A binder for the archaeal UPF0251 protein KGY68_00680 has to cope with a surface that is both charged and greasy. The site is mostly helical, and it mixes basic side chains (Arg70, Lys71, Lys78, Arg81, Lys82) with nonpolar ones (Trp74, Leu77, Val84, Ala85, Leu88), beside a polar stretch from Thr58 to Glu60. Covering nonpolar surface can pay, but burying a charge without a partner is costly.

Target sequence: MPRRRRGKRRGRRRGKRRVAKVPDKRVFSPESDEETPTISLKVEEVEALRLVDRENLTQEEAAGEMGVCRKTLWNDLKSARKKVAEALTEGKTIRIEGGSYSLK

Starting binder sequence: SREEDERRLQSLLAEFIARLLAGDVDLERLAREILAIAREDAPDYLEFLELQARMAEASGAISPEVARRARELVERLRAEQ

Predicted starting complex, target first:
Amino acid sequence: MPRRRRGKRRGRRRGKRRVAKVPDKRVFSPESDEETPTISLKVEEVEALRLVDRENLTQEEAAGEMGVCRKTLWNDLKSARKKVAEALTEGKTIRIEGGSYSLK
Amino acid sequence: SREEDERRLQSLLAEFIARLLAGDVDLERLAREILAIAREDAPDYLEFLELQARMAEASGAISPEVARRARELVERLRAEQ
Repeated sequence: MPRRRRGKRRGRRRGKRRVAKVPDKRVFSPESDEETPTISLKVEEVEALRLVDRENLTQEEAAGEMGVCRKTLWNDLKSARKKVAEALTEGKTIRIEGGSYSLK
Repeated sequence: SREEDERRLQSLLAEFIARLLAGDVDLERLAREILAIAREDAPDYLEFLELQARMAEASGAISPEVARRARELVERLRAEQ
């Protein structure tokens, strides 16, 4: 059964995440003359990838940096990983855009 | 503790990826150790391992045969969950 967490409600919008920096480079395209489909990667999803997969923080440490609970960080991380994998394996453009975050 | 488990998982995942990229197909014991620590998160980690194999194949870092074996391993372990 799913766990209920204090401060979270069913159907609530994505909570704000603390992010150290918004990437300067925001579009990553395949080497192709053809128009390619776009996958939108949220700013907080990039931050989750950076903290865990690049910086090797634990999920708890990364969640602390982002000001969210571990499960929220984990969901962002899983989403980011799937999107990157889809882009790389299917030849899609990654566009870093949107999200619900605040800068540190 | 959870923190100790997370650090061990990170280490095991890194080792899995390194051995996969080296073309090693004997990854089952390592994968089972990951799942034993992951417990209720095992499906998410299996998905992650599968994604790693797919990306490595797509980039040419591993052969289709190594990738196929890695995916077959993940499928077997998923069926056991």

The starting design is an 81-residue minibinder. Its helix 1 faces the target's polar stretch, while its helix 3 runs from target Arg70 to Thr89. All structures and binding outcomes here come from computation, and none has been measured. Each design adds mutations to the best binder so far, called the template.

## Design 1: Arg2Tyr, Arg7Gln, Glu47Gly

Binder Arg2 sits near the like-charged target Arg70, Arg7 rests on target Thr58 and pairs with Glu61, and Glu47 forms a salt bridge with target Lys82. Scoring Arg2Tyr, Arg7Gln and Glu47Gly together suggests poorer binding. No reliable pose emerges, but giving up those salt bridges may cost more than easing the repulsion gains.

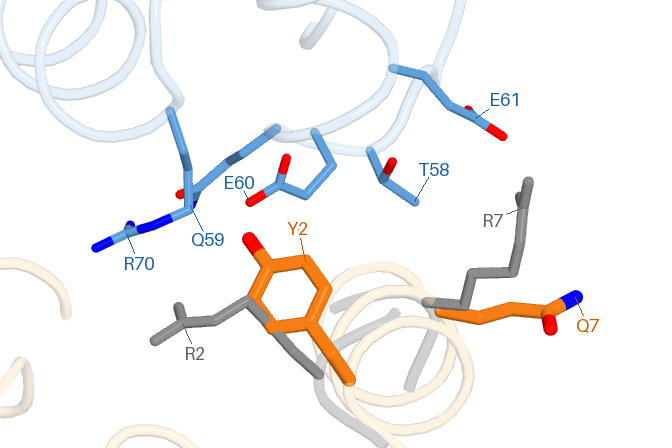
Arg2Tyr and Arg7Gln overlaid on the template pose near target Thr58, Glu61 and Arg70, with old side chains gray, new ones orange and target residues blue. The close-ups each come from a single predicted structure, whose polar contacts are dashed; a bond that most other predictions lack is treated as absent in the text.

## Design 2: Glu3Lys, Glu6Trp

In helix 1, Glu3 lies near target Glu61. Binder Glu6, though close to the acidic target Glu60, packs against Thr58 and Gln59 and hydrogen bonds to the neighboring backbone. The prediction for Glu3Lys with Glu6Trp: a worse binder. Its placement is uncertain, though a bulky indole may fit this polar stretch badly.

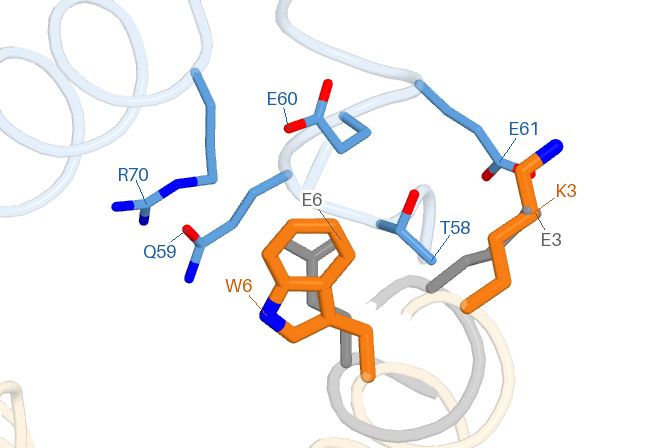
Glu6Trp and Glu3Lys overlaid on the template pose by target Thr58 to Glu61.

## Design 3: Glu6Tyr, Gln10Phe, Ala58Tyr

Binder Glu6 and Gln10 hydrogen bond to target backbone, the latter at Leu57, while Ala58 in helix 3 touches target Thr89. Here Glu6Tyr, Gln10Phe and Ala58Tyr lower predicted binding. The complex is too uncertain to read. Lost hydrogen bonds or crowding by the rings could be responsible.

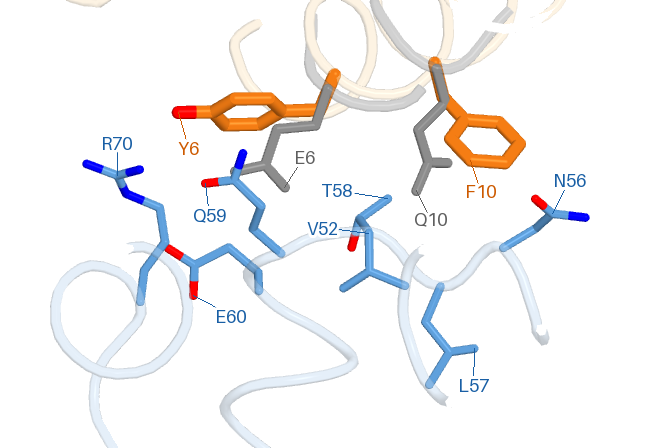
Glu6Tyr and Gln10Phe overlaid on the template pose near target Leu57, Gln59 and Glu60.

## Design 4: Arg2Leu, Glu47Val, Met55Ala

Binder Arg2 neighbors target Arg70, Glu47 pairs with target Lys82, and Met55 covers target Ala85. Arg2Leu, Glu47Val and Met55Ala leave the design a weaker binder in the model, with no dependable pose. As in design 1, removing Arg2 fails to make up for the accompanying changes, which here take away an acid and some nonpolar bulk.

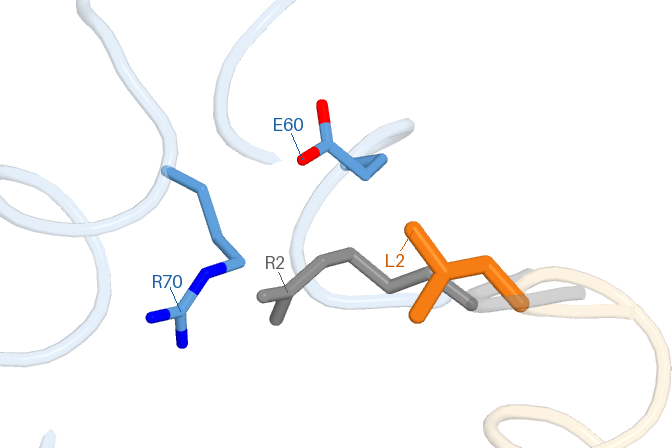
Arg2Leu overlaid on the template pose beside target Glu60 and Arg70.

## Design 5: Tyr45Phe, Leu51Tyr

In helix 3, Tyr45 hydrogen bonds to target Gln59 and leans on Trp74, while Leu51 meets target Lys82 and Ala85. Should the binder carry Tyr45Phe and Leu51Tyr, its affinity is expected to fall. The model cannot place it with confidence. The missing hydroxyl at 45 and the larger ring at 51 are both plausible causes.

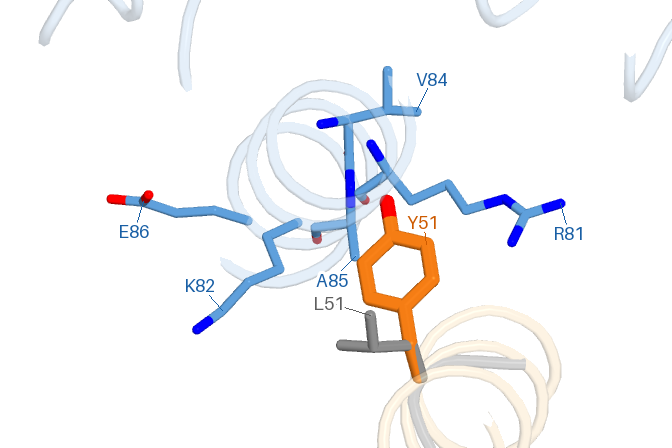
Leu51Tyr overlaid on the template pose near target Arg81, Lys82 and Ala85.

## Design 6: Leu13Glu, Phe48Leu

Binder Leu13 has no consistent contact with the target, and Phe48 lies against target Arg81. Scoring Leu13Glu with Phe48Leu suggests better binding, and this design becomes the template. Leu48 still touches Arg81 and Glu13 finds no regular partner, so the contacts do not explain the gain.

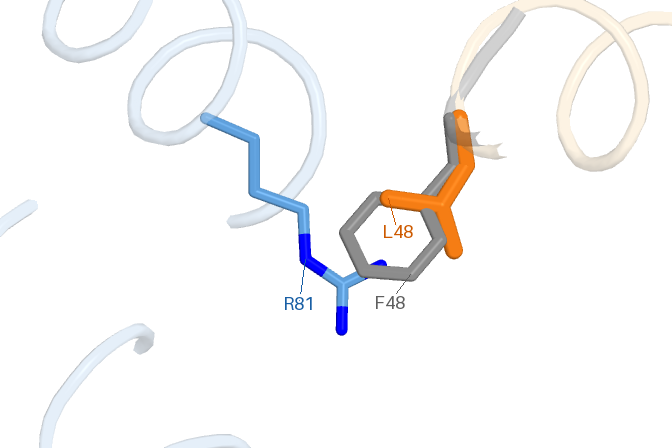
Phe48Leu beside target Arg81.

## Design 7: Leu48Met, Arg54Ile, Met55Leu

Along helix 3, Leu48 touches target Arg81, Arg54 grazes target Thr89, and Met55 sits on target Ala85. The computed result for Leu48Met, Arg54Ile and Met55Leu: a far better binder. All three are carried into the new template.

The pose shifts. Met48 now reaches target Trp74, Leu77, Lys78 and Arg81, Leu55 covers Arg81, Val84 and Ala85, and Ile54 brushes Ala85 and Thr89. In helix 1, Glu6 gains a salt bridge to target Arg70, Gln10 engages target Gln59, and Arg2 and Glu3 no longer sit near like charges.

Flexible methionine probably suits a surface made of nonpolar groups and the carbon stems of lysine and arginine. Still, the credit belongs to the mutations as a set.

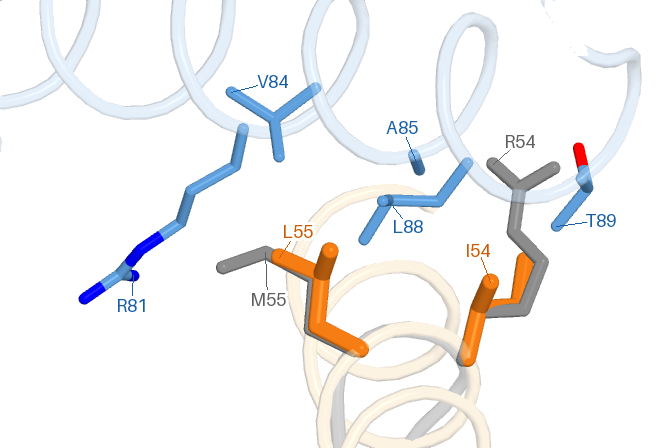
Met55Leu and Arg54Ile near target Arg81, Val84, Ala85 and Thr89, with the old binder overlaid on the new pose.

## Design 8: Gln10Met, Ile54Glu

Binder Gln10 now packs against target Gln59 and hydrogen bonds to the backbone of Gln59 and Glu60, while Ile54 skims target Ala85 and Thr89. Here Gln10Met and Ile54Glu sharply lower predicted binding.

Met10 touches target Gln59, Glu60 and Arg70 but loses the hydrogen bonds. Glu54 presses against Ala85 and Thr89, with no positive partner. The added packing apparently cannot pay for unsatisfied polar groups.

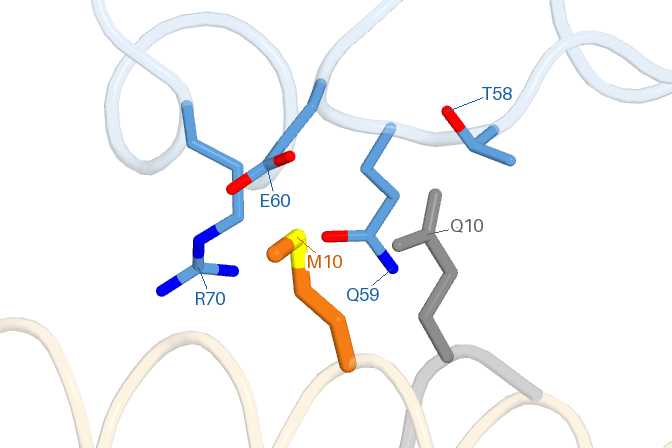
Gln10Met beside target Gln59, Glu60 and Arg70.

## Design 9: Glu6Asp, Gln10Lys, Gln52Asp

Binder Glu6 pairs with target Arg70, Gln10 holds the target backbone, and Gln52 only just reaches target Arg81. Glu6Asp, Gln10Lys and Gln52Asp leave the design a much weaker binder by prediction.

The binder moves: Asp6 rests on target Thr58 and Gln59, Lys10 bonds to target Asn56 and the Val52 backbone, and Asp52 has no lasting contact. Binder Glu13 loses target Trp74, Glu47 loses its bridge to Lys78, and the like-charge encounters of Arg2 and Glu3 return. The new hydrogen bonds seem a poor trade for the old arrangement.

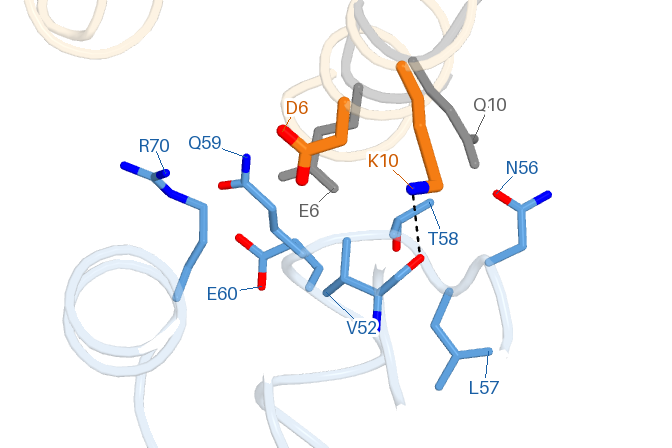
Gln10Lys and Glu6Asp near target Val52, Asn56, Gln59 and Arg70, with the old binder overlaid on the new pose.

## Design 10: Glu47Asn, Leu51Ile

Binder Glu47 bridges target Lys78 and Lys82, and Leu51 lies against target Arg81 and Lys82. Should the binder carry Glu47Asn and Leu51Ile, its modelled affinity will fall steeply.

In a shifted pose, Asn47 touches target Ala85, Ile51 spreads over Arg81, Val84, Ala85 and Leu88, and Gln10 loses its backbone bonds. Neutral asparagine cannot form salt bridges, which may let the helix slide.

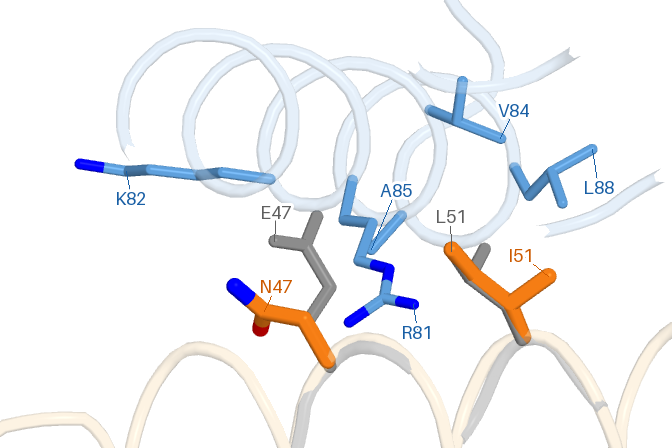
Leu51Ile and Glu47Asn near target Arg81, Lys82, Ala85 and Leu88, with the old binder overlaid on the new pose.

## Design 11: Glu13Lys, Glu47Arg, Leu55Val

In the template, Glu13 packs against and hydrogen bonds to target Trp74, Glu47 pairs with target Lys78 and Lys82, and Leu55 covers target Arg81, Val84 and Ala85. Scoring Glu13Lys, Glu47Arg and Leu55Val suggests far poorer binding. There is no trustworthy pose, but turning acids into bases opposite a basic helix is likely to be repulsive, and valine has less reach than leucine.

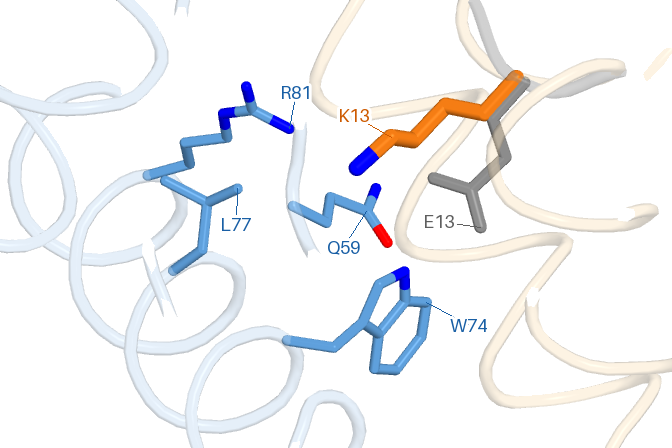
Glu13Lys overlaid on the template pose near target Gln59, Trp74 and Arg81.

## Design 12: Glu6Gln, Gln10Arg

Binder Glu6 holds target Arg70, and Gln10 bonds to the backbone of target Gln59 and Glu60. The forecast for Glu6Gln with Gln10Arg: a much worse binder.

Gln6 keeps a hydrogen bond to Arg70 without the charge pairing. Arg10 gains a salt bridge to Glu60, but gives up the backbone bonds and sits near Arg70. Packing by binder Glu13, Glu47 and Met48 also thins. A new salt bridge may be worth little when it puts like charges side by side.

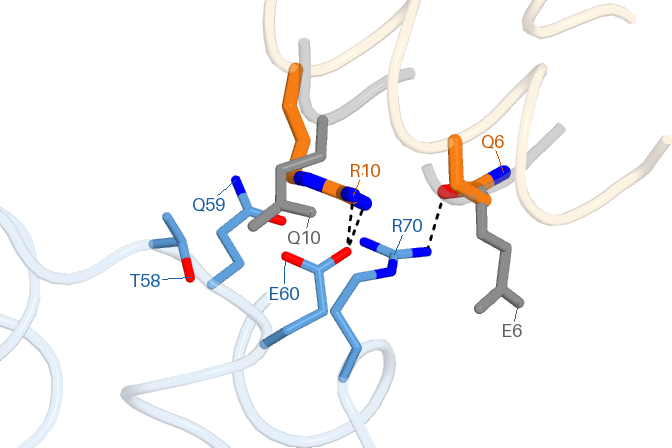
Gln10Arg and Glu6Gln beside target Gln59, Glu60 and Arg70.

## Design 13: Met48Asp, Leu55Ile, Ala58Phe

Binder Met48 lies among target Trp74, Leu77, Lys78 and Arg81, Leu55 covers the patch around target Val84, and Ala58 grazes target Leu88. Here Met48Asp, Leu55Ile and Ala58Phe greatly lower computed binding, and the pose is unresolved. Despite the basic neighbors, a short carboxylate is probably a poor substitute for methionine's packing, though the other mutations may contribute.

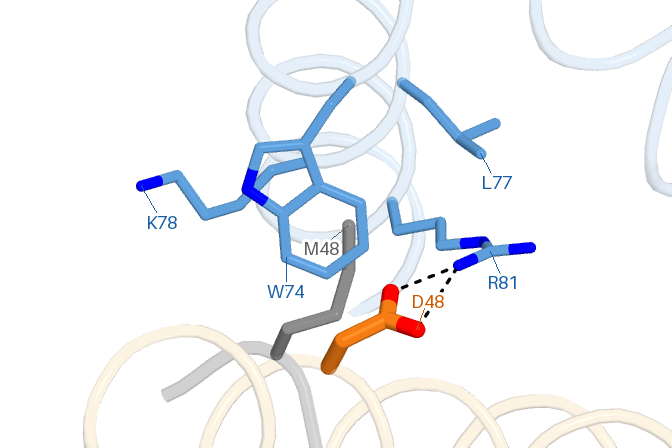
Met48Asp among target Trp74, Leu77, Lys78 and Arg81.

## Design 14: Glu47Ala, Leu51Glu

Binder Glu47 pairs with target Lys78 and Lys82, and Leu51 packs against target Arg81 and Lys82. Glu47Ala and Leu51Glu leave the design a far weaker binder, as modelled.

It docks differently, with Ala47 against target Trp74 and Glu51 hydrogen bonded to it. Moving the acid one helical turn keeps the net charge, so the position of charge and nonpolar bulk appears to matter.

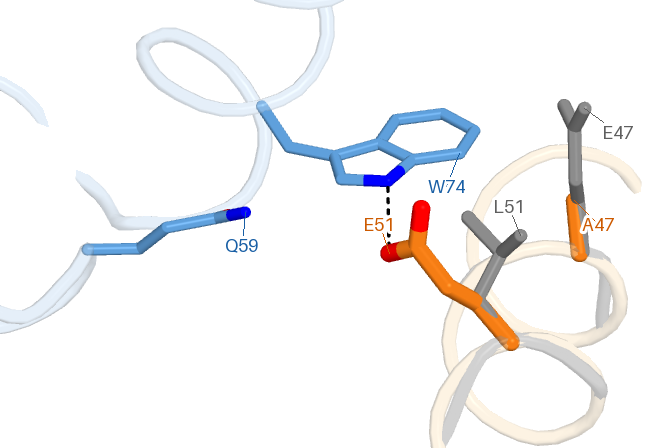
Leu51Glu and Glu47Ala near target Gln59 and Trp74, with the old binder overlaid on the new pose.

## Design 15: Glu13Asp, Ile54Phe

Binder Glu13 hydrogen bonds to target Trp74, and Ile54 lightly touches target Ala85 and Thr89. Should the binder carry Glu13Asp and Ile54Phe, its predicted affinity will drop a long way.

Asp13 bonds to target Gln59 instead, and Phe54 packs more firmly on Ala85 and Thr89. Binder Gln10 loses its backbone bonds and Leu55 leaves Ala85. Aspartate may be too short to reach the indole, or the new ring may displace its neighbors.

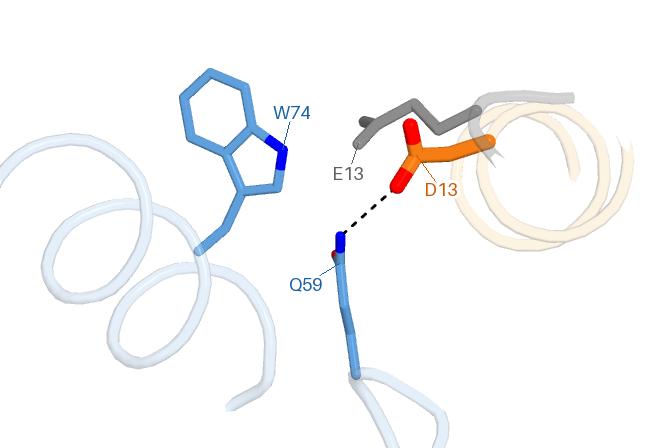
Glu13Asp beside target Gln59 and Trp74.

## Design 16: Glu6Asp, Ala58Thr

Binder Glu6 forms a salt bridge with target Arg70, and Ala58 sits at the fringe by target Leu88. Scoring Glu6Asp with Ala58Thr suggests roughly unchanged binding, so the template stays.

Asp6 keeps the bridge, and Thr58 only brushes target Leu88 and Thr89. Either acid seems to serve at position 6, which suggests that the loss in design 9 involved its other mutations.

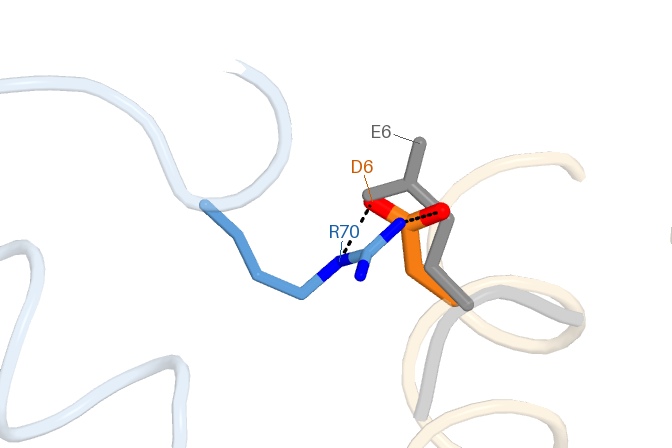
Glu6Asp beside target Arg70.

## Design 17: Glu6Trp, Asp41Tyr

Binder Glu6 and Asp41 form salt bridges with target Arg70 and Lys71, respectively. The prediction for Glu6Trp with Asp41Tyr: a far worse binder. No convincing pose appears. Aromatic rings can interact with cations, but here they seem unable to replace the acids.

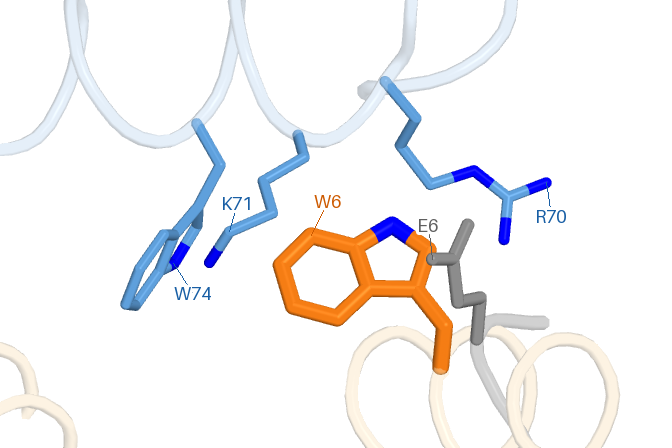
Glu6Trp near target Arg70, Lys71 and Trp74.

## Design 18: Glu13Asn, Ile54Arg, Leu55Phe

Binder Glu13 holds target Trp74, Ile54 skims target Ala85 and Thr89, and Leu55 lies over target Arg81, Val84 and Ala85. Here Glu13Asn, Ile54Arg and Leu55Phe lower expected binding by a wide margin. Without a clear pose the cause is uncertain, but asparagine is shorter than glutamate, arginine adds positive charge near a basic helix, and phenylalanine may overfill leucine's place.

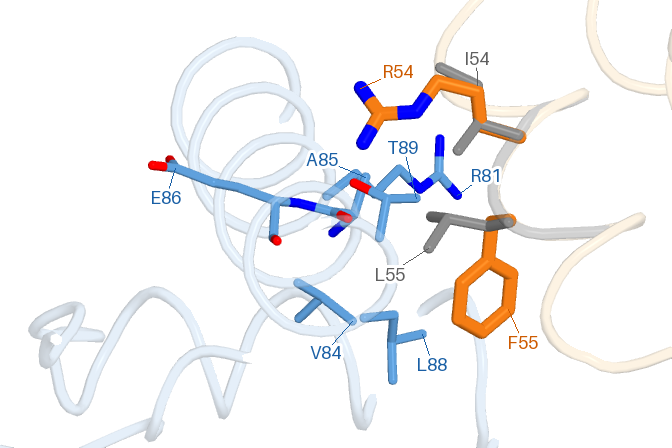
Leu55Phe and Ile54Arg overlaid on the template pose near target Arg81, Val84, Ala85 and Thr89.

## What the target wants

Design 7 is the best overall, with a confidently modelled interface and far better predicted binding than the start. Its net mutations are Leu13Glu, Phe48Met, Arg54Ile and Met55Leu.

Final binder sequence: SREEDERRLQSLEAEFIARLLAGDVDLERLAREILAIAREDAPDYLEMLELQAILAEASGAISPEVARRARELVERLRAEQ

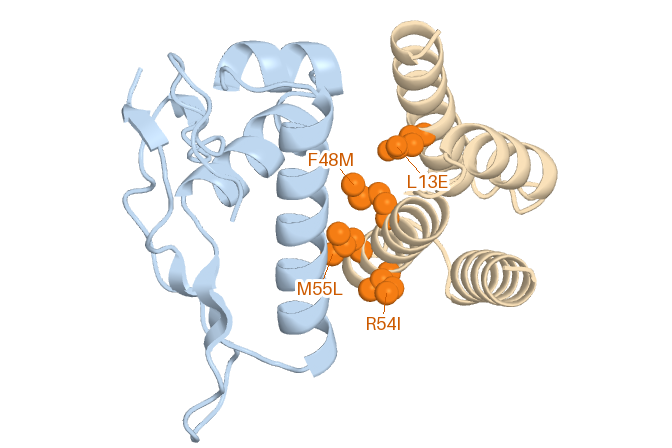
The final complex, with the target pale blue, the binder pale orange and side chains that differ from the start shown as orange spheres.

The predictions favor a helix 3 with acids facing the target's lysines: Asp41 for Lys71, Asp44 for Lys78, and Glu47 for Lys78 and Lys82. Alongside them go binder Tyr45 against target Trp74, a flexible methionine at 48 reaching from Trp74 to Arg81, and leucines at 51 and 55 covering the stretch from Arg81 to Ala85. At the fringe, they favor isoleucine at binder position 54 and allow alanine or threonine at 58.

In helix 1, they favor polar side chains: either acid at 6 for target Arg70, glutamine at 10 for the backbone of target Gln59 and Glu60, and glutamate at 13 for target Trp74.

They argue against neutralizing or reversing the interface acids, replacing Gln10, putting charges at 48 or 51, and adding aromatic bulk at 6, 10, 51, 54, 55 or 58. Because the mutations came in groups, these warnings are firmer as a pattern than for any single position.